User: What are the target and the starting design, and how do they sit together?

Expert: The target is an FHA domain protein from Streptosporangiales, and the binder is an antibody Fv.

Target: MNEVGRGGARWRAIVGADPAYYQYMVDQGMLDPERIVFPVGLRRRGVPLEGERVRVGRGNRARGLVPEIDLGGTGGDPAVSQIHAVLLARPGGTWVLIDPGSTNGTTINGTADPIGRDVAVPLNDGDRIYLGAWTVIILQKGWSR

Starting design: VH: QVQLVQSGAEVKKPGSSVKVSCKASGYNVDFYGIHWVRQAPGQGLEWMGWILIGYGYKQYNEKFKGRVTITADKSTSTAYMELSSLRSEDTAVYYCARNNRALDYWGQGTTVTVSS VL: DIQMTQSPSSLSASVGDRVTITCKASQNINKYLAWYQQKPGKAPKSLISSATRLQSGVPSRFSGSGSGTDFTLTISSLQPEDFATYFCQQDSSRSRTFGQGTKVEIK

A model of the two together, with the target as the first chain:
């Protein structure tokens, strides 16, 4: 794949529910499946990564906080913090991930240890971010309009 | 070789403000946040907020909201903490520290004394 | 805010003693806990991150354990340079909170 030769290449986030991650959380005793039910039928959605900052979380509509990747509301992930993660743009058009203090932590690519708080973690094409009870965000590079 | 070097001690009157600097070196400031922590004489540690110098992304302790301003100058790899409307209870040593899962490198501290 | 309560507030010990300091969080903080050592007139020094991870250059006589709400710092054989004040800190929320400190004094 020749990423240098494609003008206007952009990143996007594919947001969805991951049943394997949900089952792992149940198996580890991290959530009660009677209280937090996996959202069968939830479709994946693409969110273009634009601007300098993309917030990920449940938000707080009463206080006017609506994240660019909104995981709140009906059908939202109840184990996701109001601002759970932030994606920050780098000058070269790549992105870094920050967990600014989520309740339940953030993991990437199936590792057991959460990422460090307030540490910028560079993201690559195809990286998978896990948060909440079942949410996965998959990074995709090379998307053009 | 990570170093955080802070500005010198200050004596201030109540109602004024103070701005403390923290110059970072020996690492890439794009990846690790700088936290501000203070310690009043004989007391424990109190977190004030943090900034990611390379991006300007920041958060504050709500206790200080409206009185604290945290800023950065990426070209000099320097973070600043300004505390306004000073009171005698703001007398403390103010530290900056780099975060990497813990506050792993600390500045030398800046003593701020608030007295009439 | 998450309250962090250390026990004891102070203790007296002799060189060679096994010392245990506990830190209790008011709610589940998973493993987002760090331990620091501070000597008079000096900045704190990081000892342990993520509840159990020993920081570079820290002697192996220091260890951390726990998760959830109950955490322990252990010094297996106290040395003269270990007389200091120890703090825990939670990093589980957007607000960070320190314990009140535990002063370890020479007996």
């Amino acid at each position: 794949m020749n990423e240098v030769g494609r003008g206007g290449a952009r990143w996007r986030a594919i947001v969805g529910a991951d049943p394997a991650y949900y089952q792992y959380m149940v198996d580890q005793g991290m959530l009660d499946p009677e209280r937090i039910v996996f959202p069968v039928g939830l479709r994946r959605r693409g969110v273009p990564l634009e601007g300098e900052r993309v917030r990920v979380g449940r938000g707080n509509r009463a206080r006017g906080l609506v994240p660019e990747i909104d995981l709140g509301g009906t059908g939202g992930d109840p184990a996701v913090s109001q601002i759970h993660a932030v994606l920050l743009a780098r000058p070269g058009g790549t992105w870094v991930l920050i967990d600014p203090g989520s309740t339940n932590g953030t993991t990437i690519n199936g590792t057991a240890d959460p990422i460090g708080r307030d540490v910028a973690v560079p993201l690559n094409d195809g990286d998978r971010i896990y948060l909440g009870a079942w949410t996965v965000i998959i990074l995709q590079k090379g998307w053009s309009r | 070789q990570v170093q955080l070097v802070q500005s010198g001690a200050e004596v201030k009157k109540p109602g004024s403000s103070v701005k403390v600097s923290c110059k970072a070196s020996g690492y890439n400031v794009d990846f690790y946040g700088i936290h501000w922590v203070r310690q009043a004489p004989g007391q424990g540690l109190e977190w004030m907020g943090w900034i990611l110098i390379g991006y300007g992304y920041k958060q504050y302790n709500e206790k200080f909201k409206g009185r604290v301003t945290i800023t950065a100058d990426k070209s000099t790899s320097t973070a600043y903490m300004e505390l306004s409307s000073l009171r005698s209870e703001d007398t403390a040593v103010y530290y900056c520290a780099r975060n990497n899962r813990a506050l792993d490198y600390w500045g030398q501290g800046t003593t701020v004394t608030v007295s009439s | 805010d998450i309250q962090m309560t250390q026990s004891p507030s102070s203790l007296s010990a002799s060189v060679g003693d096994r010392v245990t300091i506990t830190c209790k969080a008011s709610q589940n903080i998973n493993k987002y806990l760090a331990w620091y050592q501070q000597k008079p007139g000096k900045a704190p020094k990081s000892l342990i991150s993520s509840a159990t991870r020993l920081q570079s250059g820290v002697p192996s006589r220091f260890s951390g354990s726990g998760s959830g709400t109950d955490f322990t710092l252990t010094i297996s054989s106290l040395q003269p340079e270990d007389f200091a004040t120890y703090f825990c800190q939670q990093d589980s929320s957007r607000s960070r909170t320190f314990g009140q400190g535990t002063k370890v004094e020479i007996k």

Numbering is sequential along each chain. All structures and binding effects here are computed, not measured.

Heavy-chain Leu52, Tyr55 and Tyr57 cover target strands bearing Val86, Leu88, Val96 and Ile98. Both chains grip the target loop from Arg117 to Ala120, where Asp118 takes a hydrogen bond from heavy-chain His35 and a salt bridge from light-chain Arg96.

User: Would you call heavy-chain Phe31Glu + Asn99Arg + light-chain Asn30Lys a stronger or weaker binder?

Expert: Neither; predicted binding is comparable, so the start remains the baseline. Heavy-chain Arg99 trades a hydrogen bond to target Arg117's backbone for a salt bridge with Asp118, and light-chain Lys30 meets target Asn104. Heavy-chain Glu31 loses the ring's packing, and salt bridges to target Arg90 and Asp113 vanish, perhaps cancelling the gains.

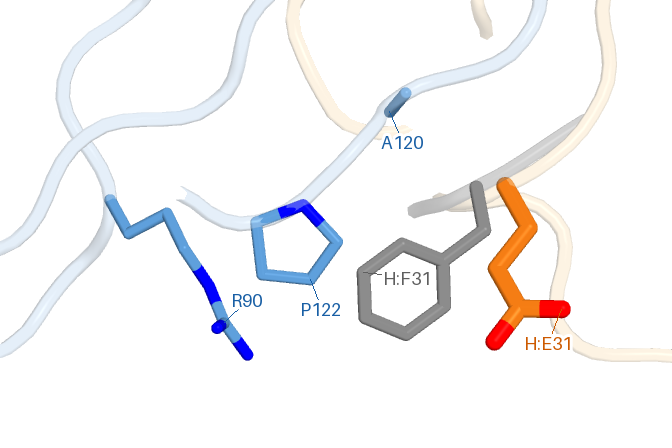
Heavy-chain Phe31Glu (old side chain gray, new orange) near target Arg90, Ala120 and Pro122 (blue). These views use one predicted model apiece and draw its polar contacts as dashes; the description keeps to bonds found in a majority of the models.

User: Say whether heavy-chain Tyr32His + Tyr57Leu raises binding.

Expert: It doesn't; predicted binding falls sharply. The tyrosines lie against target Val119 and against target Arg53, Val86 and Leu88, respectively. Smaller side chains may cover too little, but the candidate cannot be placed reliably.

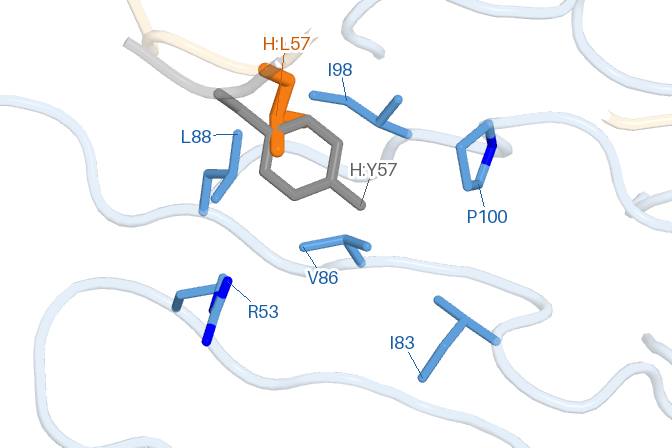
Heavy-chain Tyr57Leu near target Arg53, Val86 and Leu88.

User: Tag heavy-chain Leu52Lys + light-chain Lys31Trp: better, worse or tie.

Expert: Far worse in the prediction, with no dependable placement. Light-chain Lys31 has no lasting contact to lose, whereas heavy-chain Leu52 rests on target Ile98, a greasy spot that probably disfavors charge.

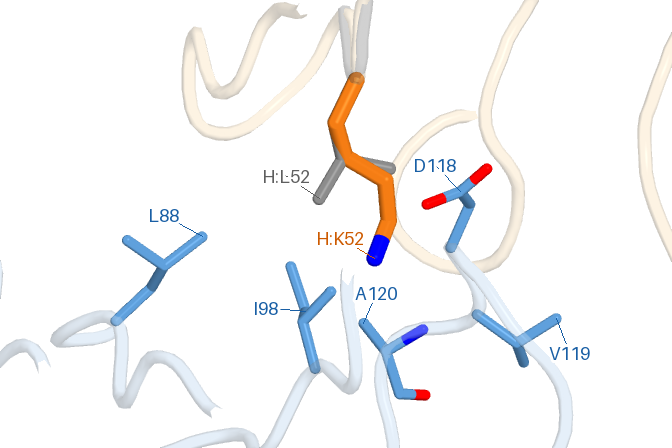
Heavy-chain Leu52Lys, overlaid on the baseline pose, near target Leu88 and Ile98.

User: Would heavy-chain Leu52Ile + Asn99Ala + Asn100Gly likely compromise the hold on the target?

Expert: Unlikely; the predicted hold tightens, making this the baseline. Ile52 keeps the hydrophobic contact with target Ile98, while Ala99 gives up the hydrogen bond to target Arg117. Heavy-chain Trp50 gains target Pro100, and light-chain Tyr32 gains target Asn104 and Gly105, though contacts with target Asp113, Pro114 and Gly116 disappear. A trimmer CDR-H3 may let the antibody settle differently.

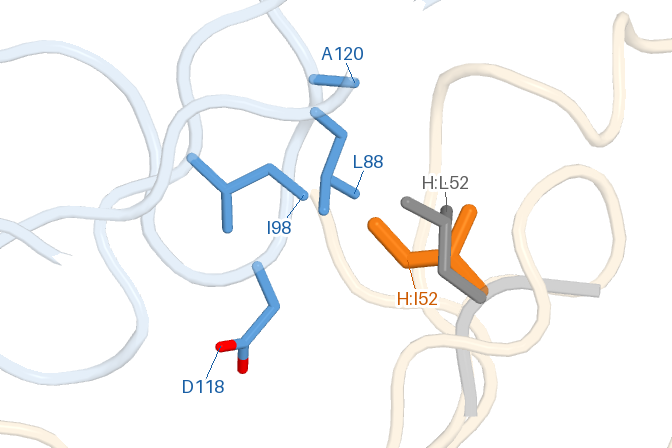
Heavy-chain Leu52Ile near target Leu88, Ile98 and Ala120.

User: Is heavy-chain Tyr57Leu + light-chain Asp91Glu + Ser93Phe stronger or weaker?

Expert: Much weaker, as modelled, and its position is uncertain. Heavy-chain Tyr57 again loses its ring. The light-chain mutations may also disturb backbone hydrogen bonds from Asp91 to target Arg117 and from Ser93 to target Gly101.

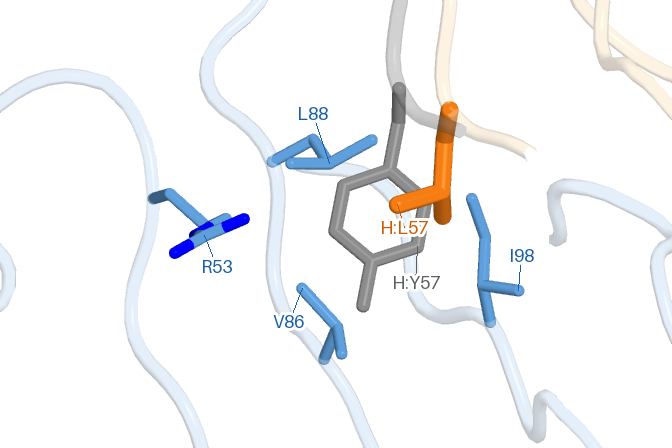
Heavy-chain Tyr57Leu beside target Val86, Leu88 and Ile98.

User: Does heavy-chain Phe31Tyr + Tyr32Leu + light-chain Arg94Gly raise binding?

Expert: No; computed binding drops steeply, with no clear docking. The heavy-chain rings contact target Val119, Ala120 and Pro122, and light-chain Arg94 leans on target Ile83. Glycine erases that side chain and may loosen CDR-L3, but the causes are inseparable.

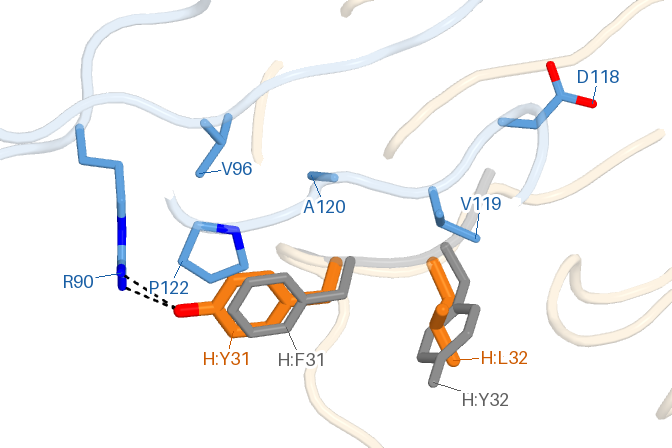
Heavy-chain Phe31Tyr + Tyr32Leu near target Val119, Ala120 and Pro122.

User: Better, worse or tie for heavy-chain Tyr32His + light-chain Asn30Tyr?

Expert: A predicted tie, so the baseline stays. Light-chain Tyr30 reaches target Met30, Thr103 and Asn104, which asparagine at most brushes, and the salt bridge to target Asp113 returns. Heavy-chain His32 only grazes target Val119, however, and light-chain Ser93 loses its bond to target Gly101. Histidine's tolerance here points toward Tyr57Leu in their earlier pairing.

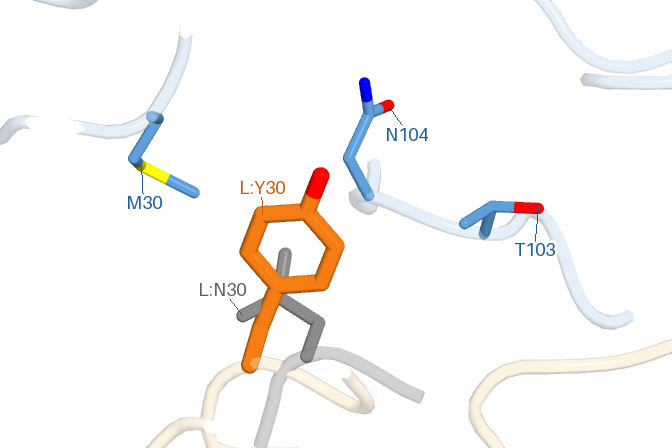
Light-chain Asn30Tyr near target Met30, Thr103 and Asn104.

User: Would heavy-chain Gly33His + light-chain Tyr32Val + Ser93His compromise the hold?

Expert: Yes, severely in the prediction, leaving no reliable arrangement. Heavy-chain Gly33 and light-chain Ser93 bond backbone to backbone with target Asp118 and Gly101, where histidines may not fit. Valine probably cannot span target Thr103, Asn104, Gly105 and Arg117 as light-chain Tyr32 does.

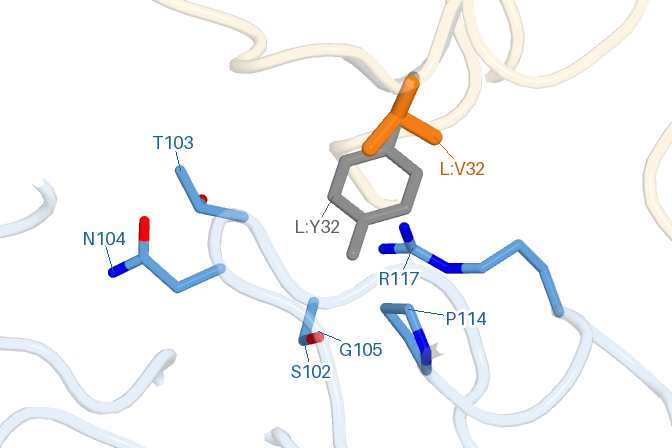
Light-chain Tyr32Val, overlaid on the baseline pose, near target Thr103, Asn104 and Arg117.

User: Stronger or weaker with heavy-chain Ile52Arg + light-chain Ser92Glu + Arg96Ser?

Expert: Far weaker by prediction, and the pose is doubtful. Charge again replaces the hydrophobic partner of target Ile98. Light-chain Ser92's backbone bond to target Thr103 may suffer, and serine cannot reproduce light-chain Arg96's salt bridge with target Asp118.

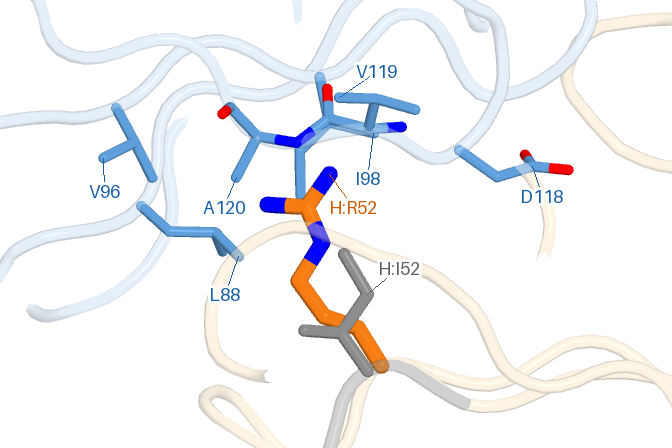
Heavy-chain Ile52Arg, overlaid on the baseline pose, near target Val96 and Ile98.

User: Say whether heavy-chain Phe31Trp + light-chain Ser93Asn + Arg96Gln raises binding.

Expert: It doesn't; modelled binding plunges, and the placement is unresolved. Light-chain Arg96 holds target Asp118 and Pro100's backbone, and glutamine lacks its charge. The larger neighbors of target Ala120 and Gly101 could also contribute.

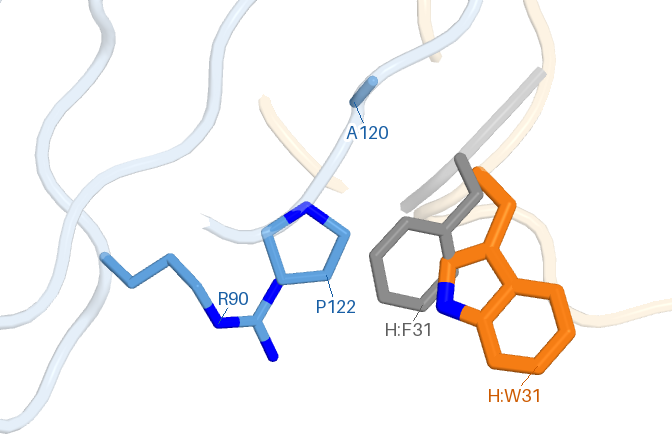
Heavy-chain Phe31Trp, overlaid on the baseline pose, near target Ala120 and Pro122.

User: How would you tag heavy-chain Gly33Lys + Ile52Pro?

Expert: Much worse, as computed, without a trustworthy pose. Lysine might seem suited to target Asp118, but Gly33 meets it through the backbone, probably leaving little room. Proline may distort CDR-H2 beside target Ile98.

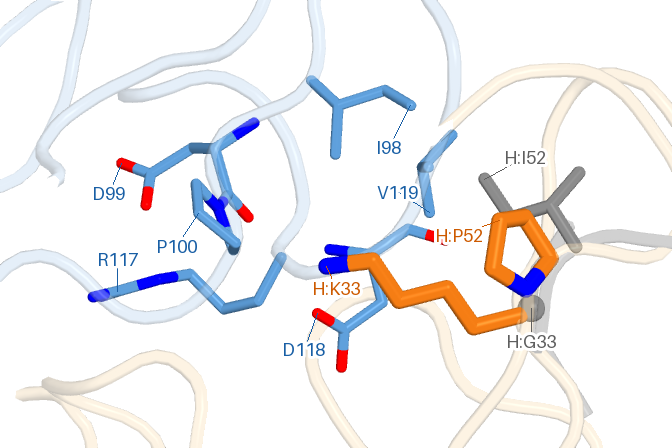
Heavy-chain Gly33Lys + Ile52Pro, overlaid on the baseline pose, near target Ile98 and Asp118.

User: Is heavy-chain Phe31Glu + light-chain Arg53Lys likely to compromise the hold?

Expert: No; the hold is predicted to tighten, and this becomes the baseline. Heavy-chain Glu31 loses the ring's packing against target Ala120 and Pro122 but keeps the backbone bond to Ala120. Light-chain Lys53 drops a faint contact with target Asp113, while light-chain Arg94 gains target Pro100. These contacts don't clearly explain the improvement.

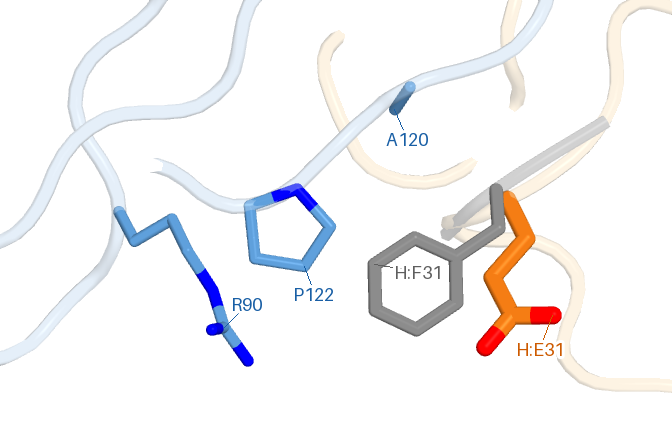
Heavy-chain Phe31Glu beside target Arg90, Ala120 and Pro122.

User: Would heavy-chain Tyr32His + Ile53Leu bind more strongly or more weakly?

Expert: More strongly, by prediction, so both carry forward. His32 touches target Val119 more lightly than tyrosine, and Leu53, like isoleucine, makes no lasting contact. Heavy-chain Ala99 now nestles against target Asp118, suggesting an indirect adjustment of the fit.

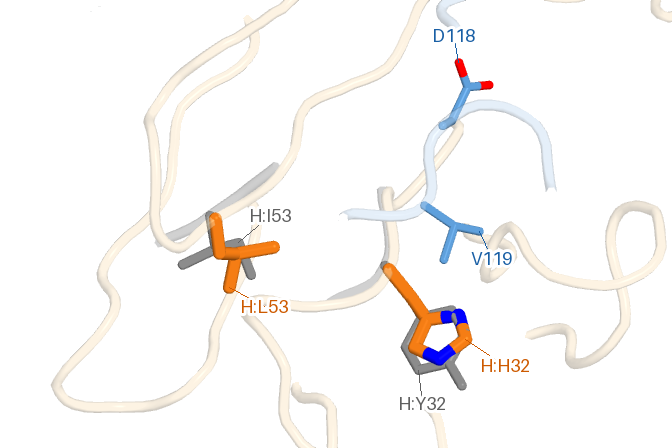
Heavy-chain Tyr32His + Ile53Leu with target Asp118 and Val119.

User: Does heavy-chain Glu31Asp + Ala99Gln + light-chain Lys53Arg raise binding?

Expert: No; it lowers predicted binding greatly. Light-chain Arg53 lacks the salt bridge to target Asp113 that lysine makes in the current baseline. Yet heavy-chain Asp31 and Gln99 keep their contacts with target Ala120 and Asp118, and heavy-chain Tyr55 gains a hydrogen bond to target Arg90, so the drop's size is unexplained.

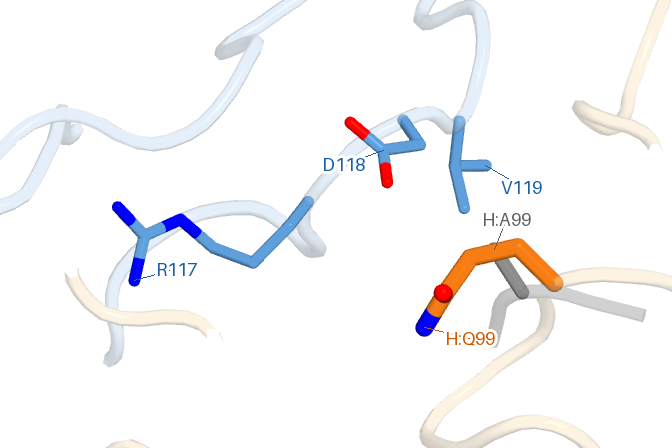
Heavy-chain Ala99Gln near target Arg117, Asp118 and Val119.

User: Tag heavy-chain Ala99Phe + light-chain Arg96Asn: better, worse or tie.

Expert: Far worse, as modelled, with no settled position. Both original residues contact target Asp118. Asparagine removes its positive partner, and phenylalanine puts a greasy ring beside the charge, a probably costly combination.

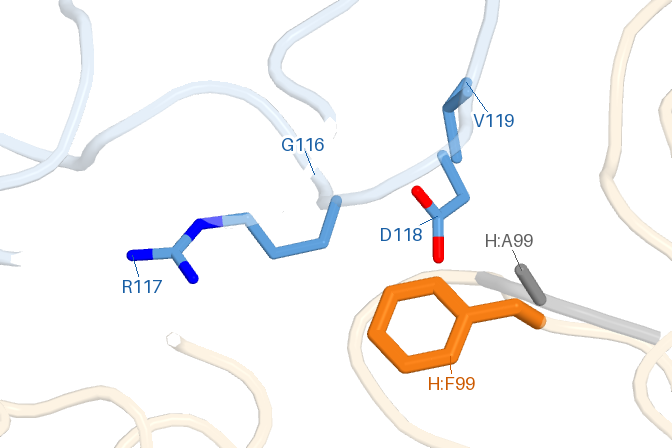
Heavy-chain Ala99Phe, overlaid near target Arg117 and Asp118.

User: Would heavy-chain Val29Ser + Asp30Asn + Arg101Asn compromise the hold?

Expert: Unlikely; the computed hold tightens, giving a new baseline. Of the old residues, only Asp30 even brushes the target, and none of the replacements makes steady contact. Heavy-chain Glu31 and Ile52 now press against target Ala120, so the benefit is probably indirect.

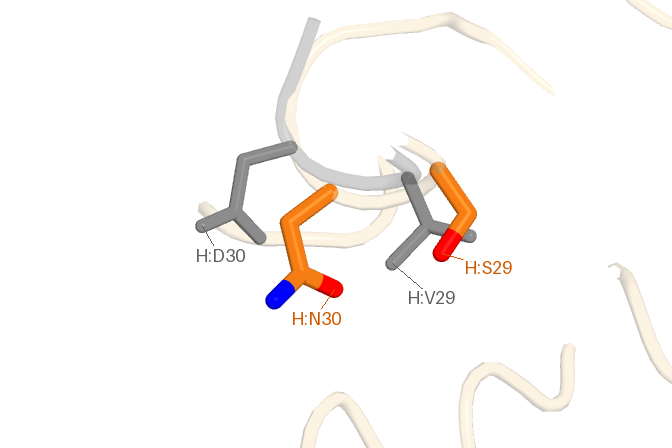
Heavy-chain Asp30Asn + Val29Ser, with no target residue close enough to draw.

User: Is heavy-chain Gly33Ala + Ile52Ala + Tyr57Lys stronger or weaker?

Expert: Much weaker in the prediction, and not reliably docked. Ala33 may crowd the backbone bond to target Asp118, and Ala52 offers less to target Ile98 and Ala120. Lys57 replaces the ring over target Val86 and Leu88 with a charge that target Arg53 could repel.

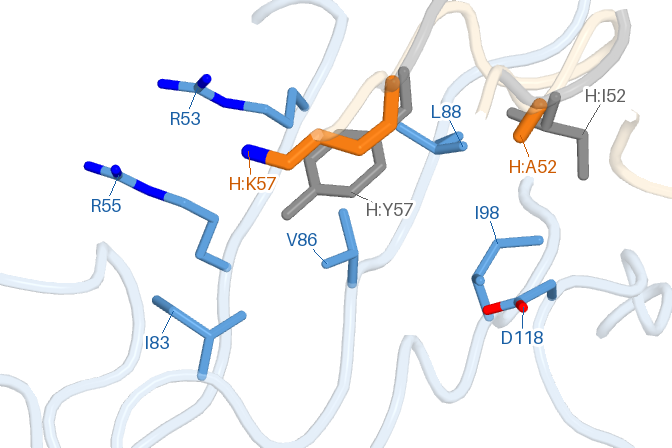
Heavy-chain Tyr57Lys + Ile52Ala, overlaid on the baseline pose, near target Arg53, Leu88 and Ile98.

User: Which design comes out best overall?

Expert: The one carrying heavy-chain Val29Ser + Asp30Asn + Phe31Glu + Tyr32His + Leu52Ile + Ile53Leu + Asn99Ala + Asn100Gly + Arg101Asn + light-chain Arg53Lys. It is predicted to bind far better than the start, with a confidently modelled interface.

Final design: VH: QVQLVQSGAEVKKPGSSVKVSCKASGYNSNEHGIHWVRQAPGQGLEWMGWIILGYGYKQYNEKFKGRVTITADKSTSTAYMELSSLRSEDTAVYYCARAGNALDYWGQGTTVTVSS VL: DIQMTQSPSSLSASVGDRVTITCKASQNINKYLAWYQQKPGKAPKSLISSATKLQSGVPSRFSGSGSGTDFTLTISSLQPEDFATYFCQQDSSRSRTFGQGTKVEIK

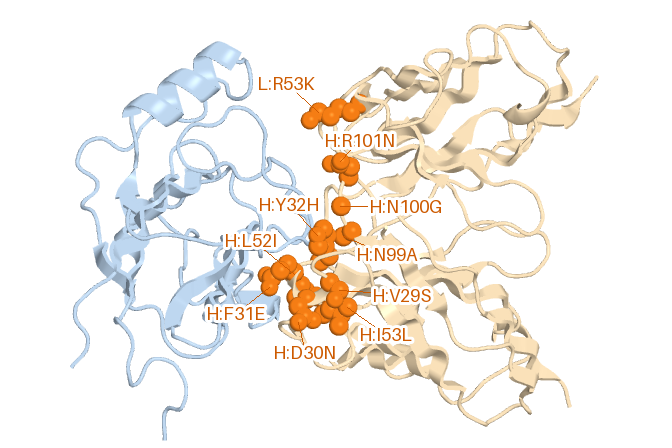
The final complex, with target pale blue, binder pale orange and changed side chains as orange spheres.

User: What does this target want from a binder?

Expert: The predictions favor surrounding target Asp118 with positive light-chain Arg96, hydrogen-bonding heavy-chain His35, and small heavy-chain Gly33 and Ala99, with heavy-chain Trp50 alongside. Over the target strands, they favor aliphatic heavy-chain Ile52 and aromatic Tyr55 and Tyr57. Light-chain Tyr32 spreads its ring across target Thr103, Gly105 and Arg117, while light-chain Asp91, Ser92 and Ser93 supply backbone hydrogen bonds. Heavy-chain position 31 needs no ring to keep its backbone bond to target Ala120.

They disfavor charge at heavy-chain 52, any side chain at heavy-chain 33, enlarging light-chain Ser93, and losing heavy-chain Tyr57 or light-chain Arg96. Every candidate combines mutations, so these individual preferences remain inferences.